Redesigning a minibinder against a Morganellaceae HTH domain-containing protein

The target is an HTH domain-containing protein from Morganellaceae.

Target sequence: MAIKLMVLGREGIFVALFTQQRLNQIFASILDEVVPQDELAKRFSVSTRTIRSDINEINALIQNYSAHILYERGHGYRLKVDDEALFAKLTQ

Starting minibinder: SVTPADIFRNELRDLINLYLAFLQALKEAKSEKDRKKIVEAFIVNLKQIVKTYKRDMKDLEEDLAERS

Here is the predicted structure of the unmutated complex.
Amino acid sequence: MAIKLMVLGREGIFVALFTQQRLNQIFASILDEVVPQDELAKRFSVSTRTIRSDINEINALIQNYSAHILYERGHGYRLKVDDEALFAKLTQ
Amino acid sequence: SVTPADIFRNELRDLINLYLAFLQALKEAKSEKDRKKIVEAFIVNLKQIVKTYKRDMKDLEEDLAERS
């Protein structure tokens, strides 16, 4: 059962993992690739400390679905999924 | 590098976008039940924007303190 939150956006009310849209956008970016910390900080006009805090907040949710975001030295943030079936519930 | 003005600008942009989305959603609403949900979502998102601003500003202050 996926966690879903009501978010008010350009197309009305929609369901998302996080009320804060920056977290949804960071998570979506990391699903597909390793993303450098400085790239995220620049994209969202926030400090790198904020990006680290954002990642911690995302991890607090996705750890319940056997996944977590790791910092890969020299490359950036990478998603690791330990249980694909359980993790897939986030998209349902 | 990021400044306090950048964090405030992020908040202002988010507030403006939320309000515009709210007005559009109300215009498209088809029932009083839908309007009630829209108002509830607006309040939740507004609280989140303020919370985000405060945290981002605090994070920036701590980041600058570490660099001094």

All structures and binding outcomes here come from computed models of the complex, and none is measured.

The first trial makes two replacements in the binder's second helix, A41S and E66R. A41 rests against target I13, and E66 forms a salt bridge with target R49. With both changes, the binder is predicted to bind far less readily, so the starting sequence remains the working design. No reliable pose emerges. Charge repulsion or a lost nonpolar contact could be responsible.

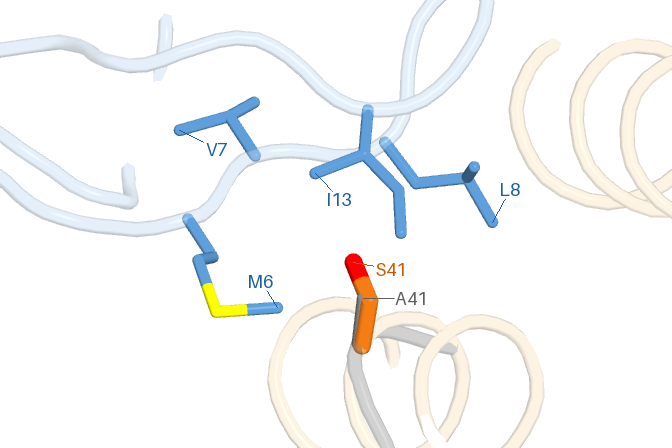
A41S is overlaid on the earlier pose, with the old side chain gray, the new one orange and target M6, V7, L8 and I13 blue. Dashes in these pictures mark polar contacts in a single prediction; a bond that most other predictions lack is treated as absent in the text.

Trial 2 combines V2N, in the binder's opening loop, with L60Q in helix 2. V2 lies against target S45 and V46, while L60 only grazes target S47. In the model, this variant seems to bind much less strongly than the working design. Its placement is uncertain. Losing valine's packing is a plausible cause, but neither replacement is tested alone.

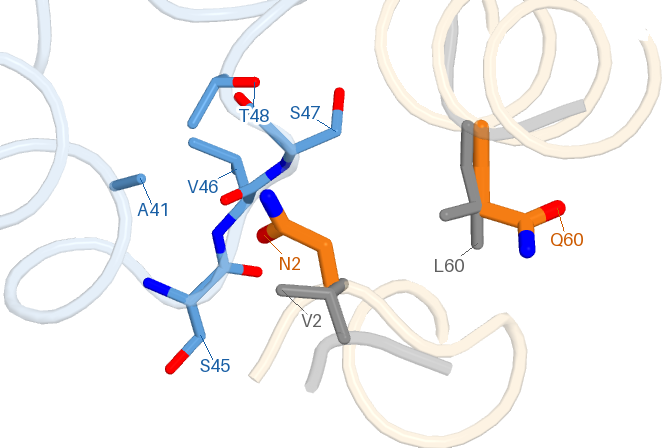
V2N and L60Q are overlaid on the earlier pose near target S45, V46 and S47.

Trial 3 tests E66R alone, reversing the charge that pairs with target R49. Predicted binding moves sharply downward relative to the working design. The arginine finds no lasting contact, probably because two positive charges now face each other. This replacement could account for the first trial's loss, leaving the effect of A41S unknown.

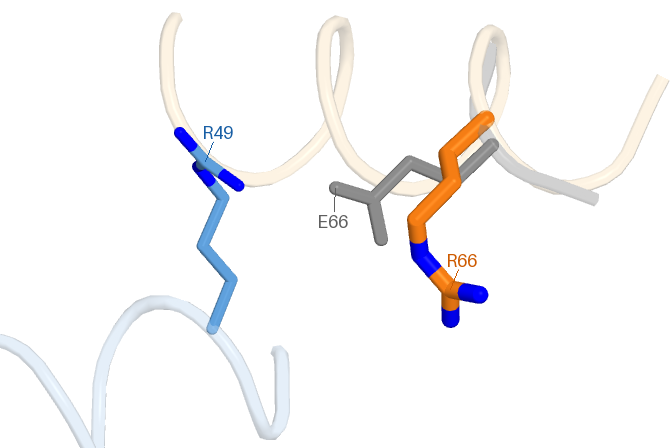
E66R is shown with target R49.

Trial 4 makes Q48Y in helix 2, where glutamine meets target T19 and Q20. The binder is now expected to bind less readily. Tyrosine only brushes T19, and the pose shifts: binder N17 reaches target F18 and binder L18 reaches target F14 and F18, while helix 1 loses its packing against target L8 and G9. The ring may be too bulky for the original arrangement.

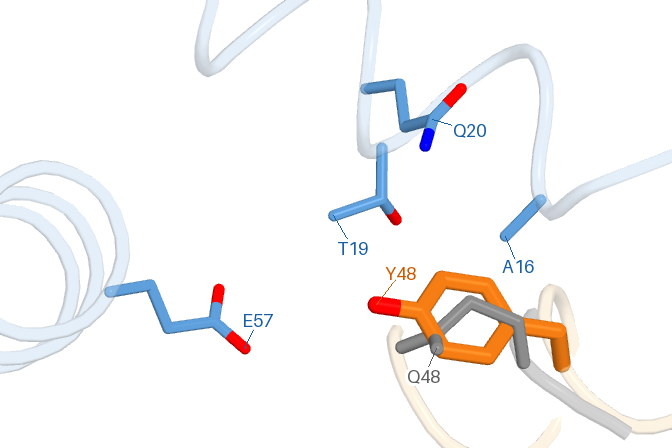
Q48Y is shown with target A16, T19, Q20 and E57.

Trial 5 introduces N45M in helix 2, where asparagine lightly touches target M6, V7, L8 and T19. The modelled variant appears to bind more strongly and becomes the working design. Methionine settles against target V7 and L8, binder A41 trades target I13 for L8, and binder Q48 gains a hydrogen bond to target T19. A flexible nonpolar chain likely suits this hydrophobic strand better than a short amide.

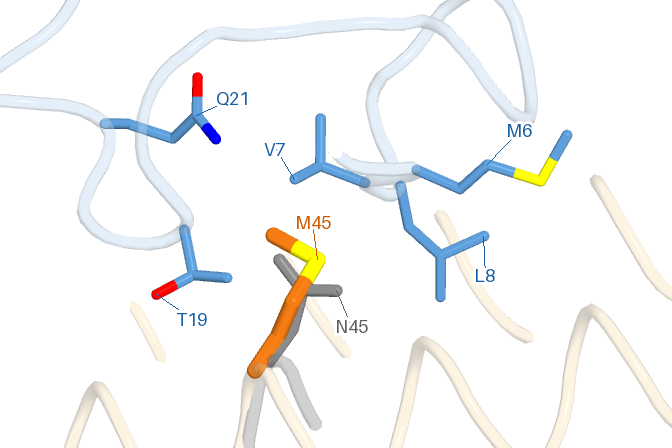
N45M is shown with target M6, V7, L8 and T19.

Trial 6 lengthens an acid in helix 2 with D59E. The aspartate sits against target R49 and T50 and hydrogen-bonds to T50. Per the model, binding falls far below that of the working design. Glutamate gains a salt bridge to R49 and hydrogen-bonds to target S53 instead, but binder L18, A21 and F22 lose their hold on target L8 and G9. The extra length may nudge the whole binder, buying a local interaction at the cost of distant packing.

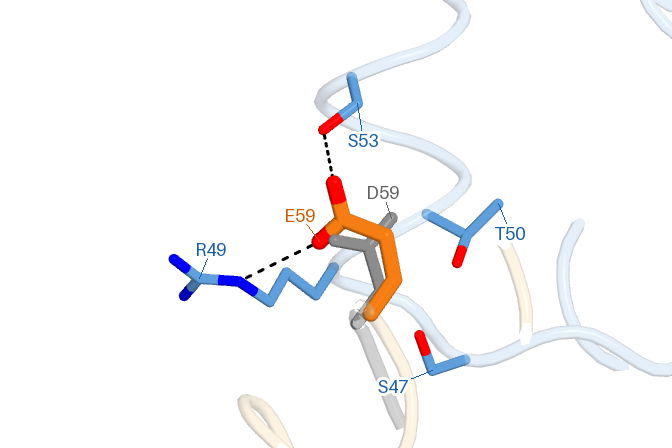
D59E is shown with target R49, T50 and S53.

Trial 7 pairs I38Y with D63E, both in helix 2. I38 contacts target I13, and D63 contacts target S47. The binder is now predicted to bind more readily, and both replacements are kept. Y38 spans target M6 and I13, and binder A25 also reaches I13. E63 retains S47 and adds hydrogen bonds to target T48 and to the backbone of T48 and R49. Greater reach may help at either site, but the credit cannot be divided.

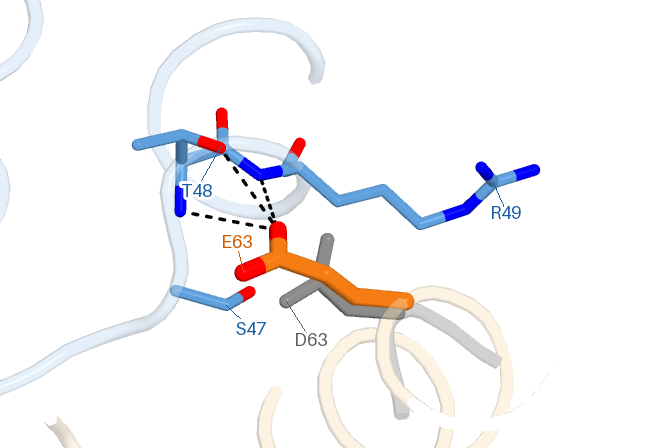
D63E is shown with target S47, T48 and R49.

Trial 8 makes F22N in helix 1, replacing a ring that leans on target L8. This variant seems, by prediction, to bind far less strongly than the working design. The model cannot place it with confidence. A small polar amide is probably a poor substitute for phenylalanine against leucine.

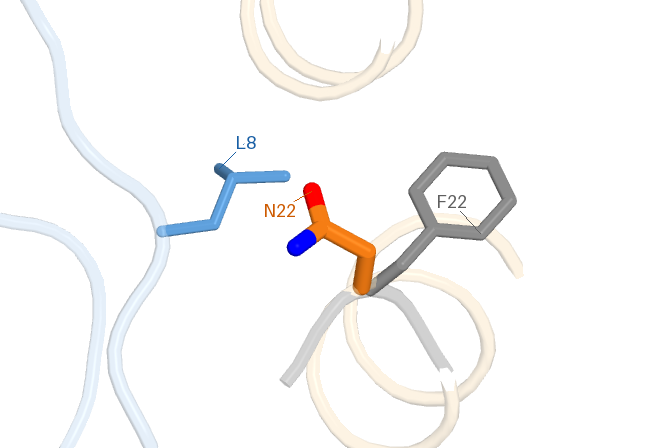
F22N is overlaid on the earlier pose beside target L8.

Trial 9 combines N10S in helix 1 with E62Q in helix 2. N10 hydrogen-bonds to the backbone of target F44 and S45, and E62 forms a salt bridge with target R49. Computed binding drops steeply from the working design, and no dependable pose remains. Serine may be too short to reach the backbone, though the lost charge is a second suspect.

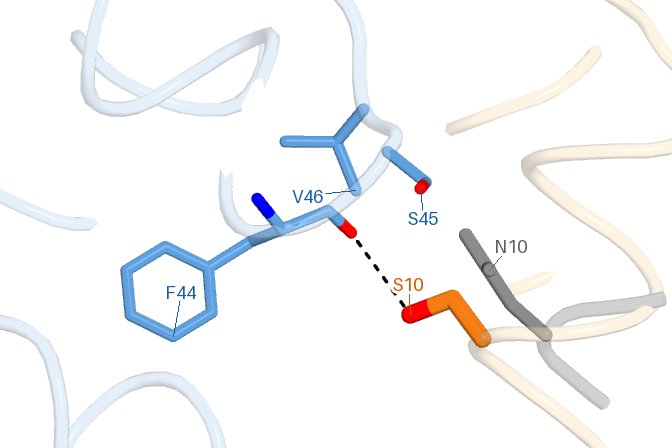
N10S is shown with target F44, S45 and V46.

Trial 10 makes E62L, putting a nonpolar side chain where glutamate both touches and pairs with target R49. The binder is predicted to bind about as before, and the working design stays unchanged. Leucine still lies against R49, but that salt bridge disappears, as does one between binder R55 and target D54. Packing appears sufficient here, which casts more suspicion on N10S in the previous trial.

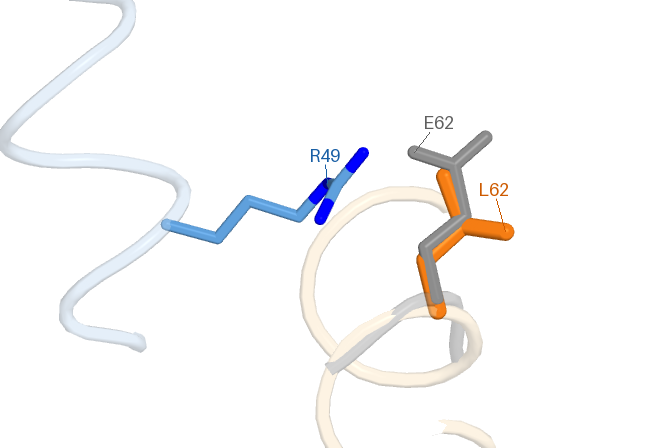
E62L is shown with target R49.

Trial 11 makes E63H, replacing the glutamate that touches target S47 and hydrogen-bonds to T48 and R49. In the model, the variant appears to bind much less strongly than the working design. It has no well-defined pose. A histidine ring probably cannot reproduce the way a carboxylate accepts hydrogen bonds at the start of this target helix.

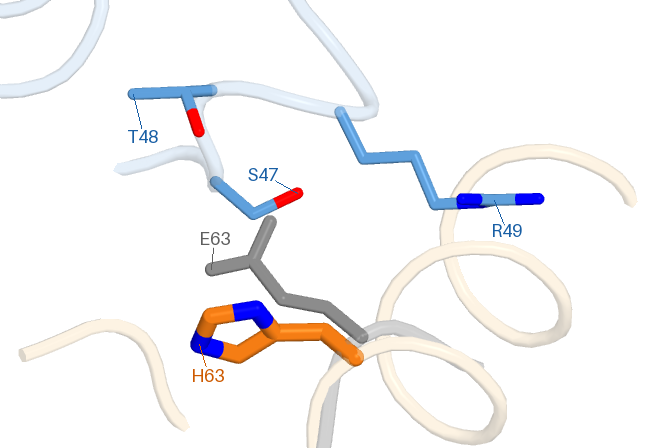
E63H is shown with target S47, T48 and R49.

Trial 12 introduces I7H in helix 1, where isoleucine nestles against target V46. Per the model, binding moves far downward from the working design. The binder's position becomes uncertain, suggesting that this spot needs a hydrophobic partner for valine and tolerates a polar ring poorly.

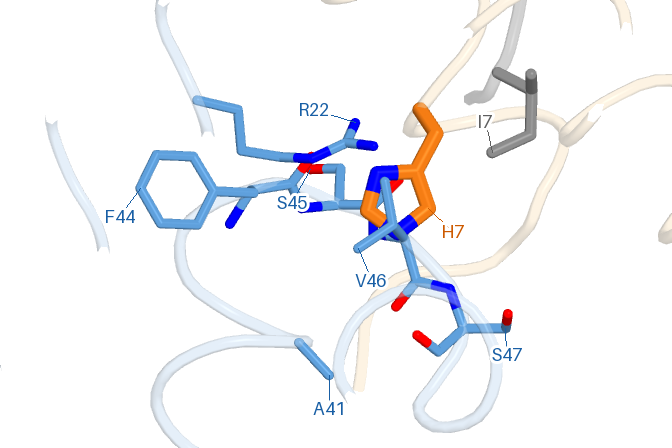
I7H is overlaid on the earlier pose near target F44, S45 and V46.

Trial 13 combines Q48V with D59E. Q48 contacts target T19 and Q20, D59 contacts target R49 and T50, and each hydrogen-bonds to its threonine. The binder is now expected to bind far less readily. Valine keeps only Q20, while glutamate again gains a salt bridge to R49 and loses the T50 hydrogen bond. D59E was costly alone on an earlier design, so valine's share is unclear.

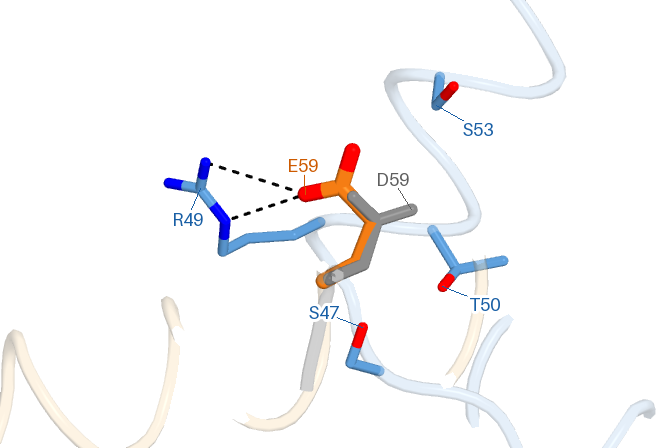
D59E is shown with target S47, R49, T50 and S53.

Trial 14 joins E11F in helix 1 with E62L. E11 has no consistent target contact, and E62 pairs with target R49. The modelled variant seems to bind more strongly, so both replacements enter the working design. L62 rests on R49, while F11 finds no steady partner. Since E62L alone was neutral, the gain points to E11F or the combination, but the contacts do not explain it.

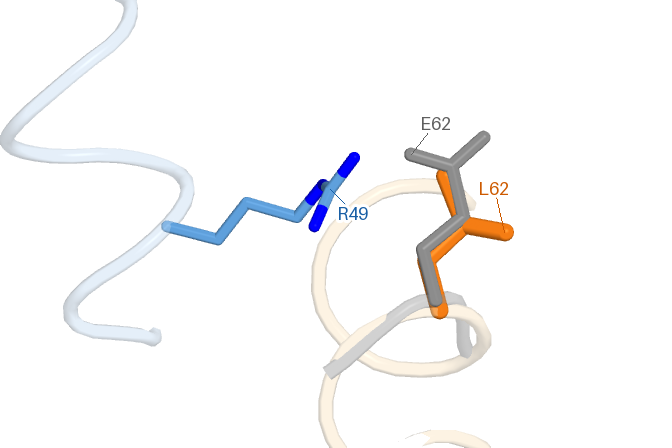
E62L is shown beside target R49.

Trial 15 makes N17L and A21V in helix 1. N17 hydrogen-bonds to target R10, and A21 fits against target L8 and G9. Predicted binding moves downward relative to the working design. L17 only skims R10. V21 keeps alanine's contacts, but binder A25, Y38 and A41 lose theirs with target I13, M6 and L8, respectively. The missing hydrogen bond, crowding by valine, or both may be responsible.

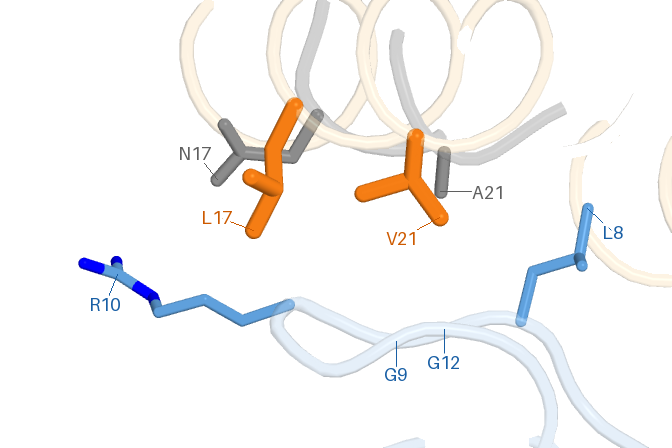
N17L and A21V are shown with target L8, G9 and R10.

Trial 16 pairs F42L with D56G in helix 2. F42 now only brushes target L8, while D56 forms a salt bridge with target R22. With these replacements, the binder is predicted to bind far less readily, and no trustworthy pose is found. Glycine removes the charge and may loosen the helix, although the lost ring could matter too.

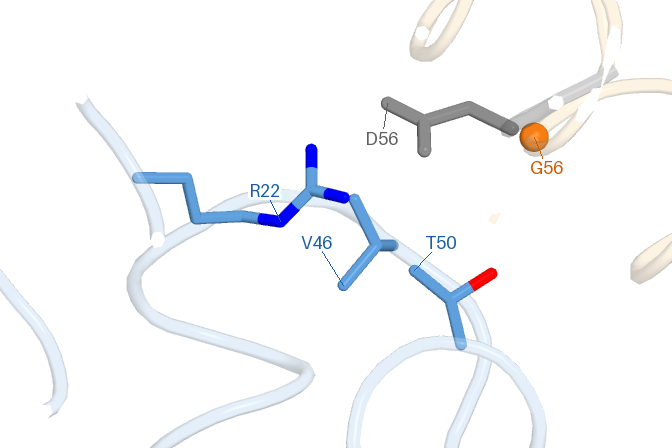
D56G is shown with target R22, V46 and T50.

Trial 17 combines L20I in helix 1 with D59N. L20 touches target R10, and D59 now has a salt bridge to target R49 alongside its hydrogen bond to target T50. In the prediction, this variant appears to bind less strongly than the working design. N59 keeps the hydrogen bond but loses the salt bridge, I20 leaves R10, and helix 1 loses contacts with target L8 and G9. Either the neutral amide or isoleucine's different branching could contribute.

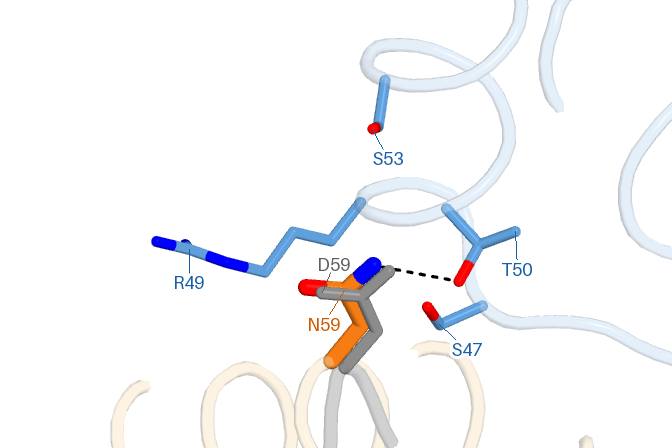
D59N is shown with target R49, T50 and S53.

The best design overall comes from trial 14 and carries E11F, I38Y, N45M, E62L and D63E. It is predicted to bind far better than the start, with a confidently modelled interface.

Final sequence: SVTPADIFRNFLRDLINLYLAFLQALKEAKSEKDRKKYVEAFIVMLKQIVKTYKRDMKDLELELAERS

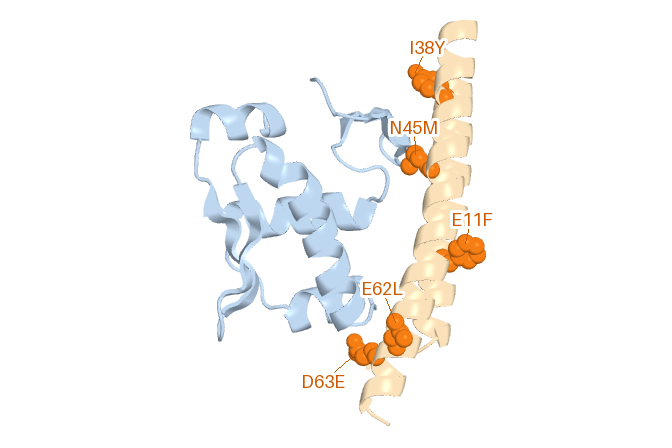
The final complex is shown with the target pale blue, the binder pale orange and the replaced side chains as orange spheres.

The predictions favor a binder that covers the target's M6, V7, L8 and I13 with nonpolar or aromatic side chains. Binder F22 and M45 have the clearest support, joined by L18, Y38 and the alanines at 21, 25 and 41. At the target's loop around V46, they favor hydrophobic binder residues at 7 and probably 2. Amides at binder positions 10, 17 and 48 appear to suit the target's F44 and S45 backbone, R10, and T19 and Q20, respectively, though 10 and 17 were changed only in pairs.

Along helix 2, the predictions favor acids of the appropriate length: aspartate at 59 for target R49 and T50, glutamate at 63 for the T48 and R49 backbone, glutamate at 66 for R49, and probably aspartate at 56 for target R22. Binder position 62 can do without its charge. The models argue against a positive charge at 66, polar replacements at 7 or 22, histidine at 63, tyrosine at 48 and a longer acid at 59, even when it brings a new salt bridge.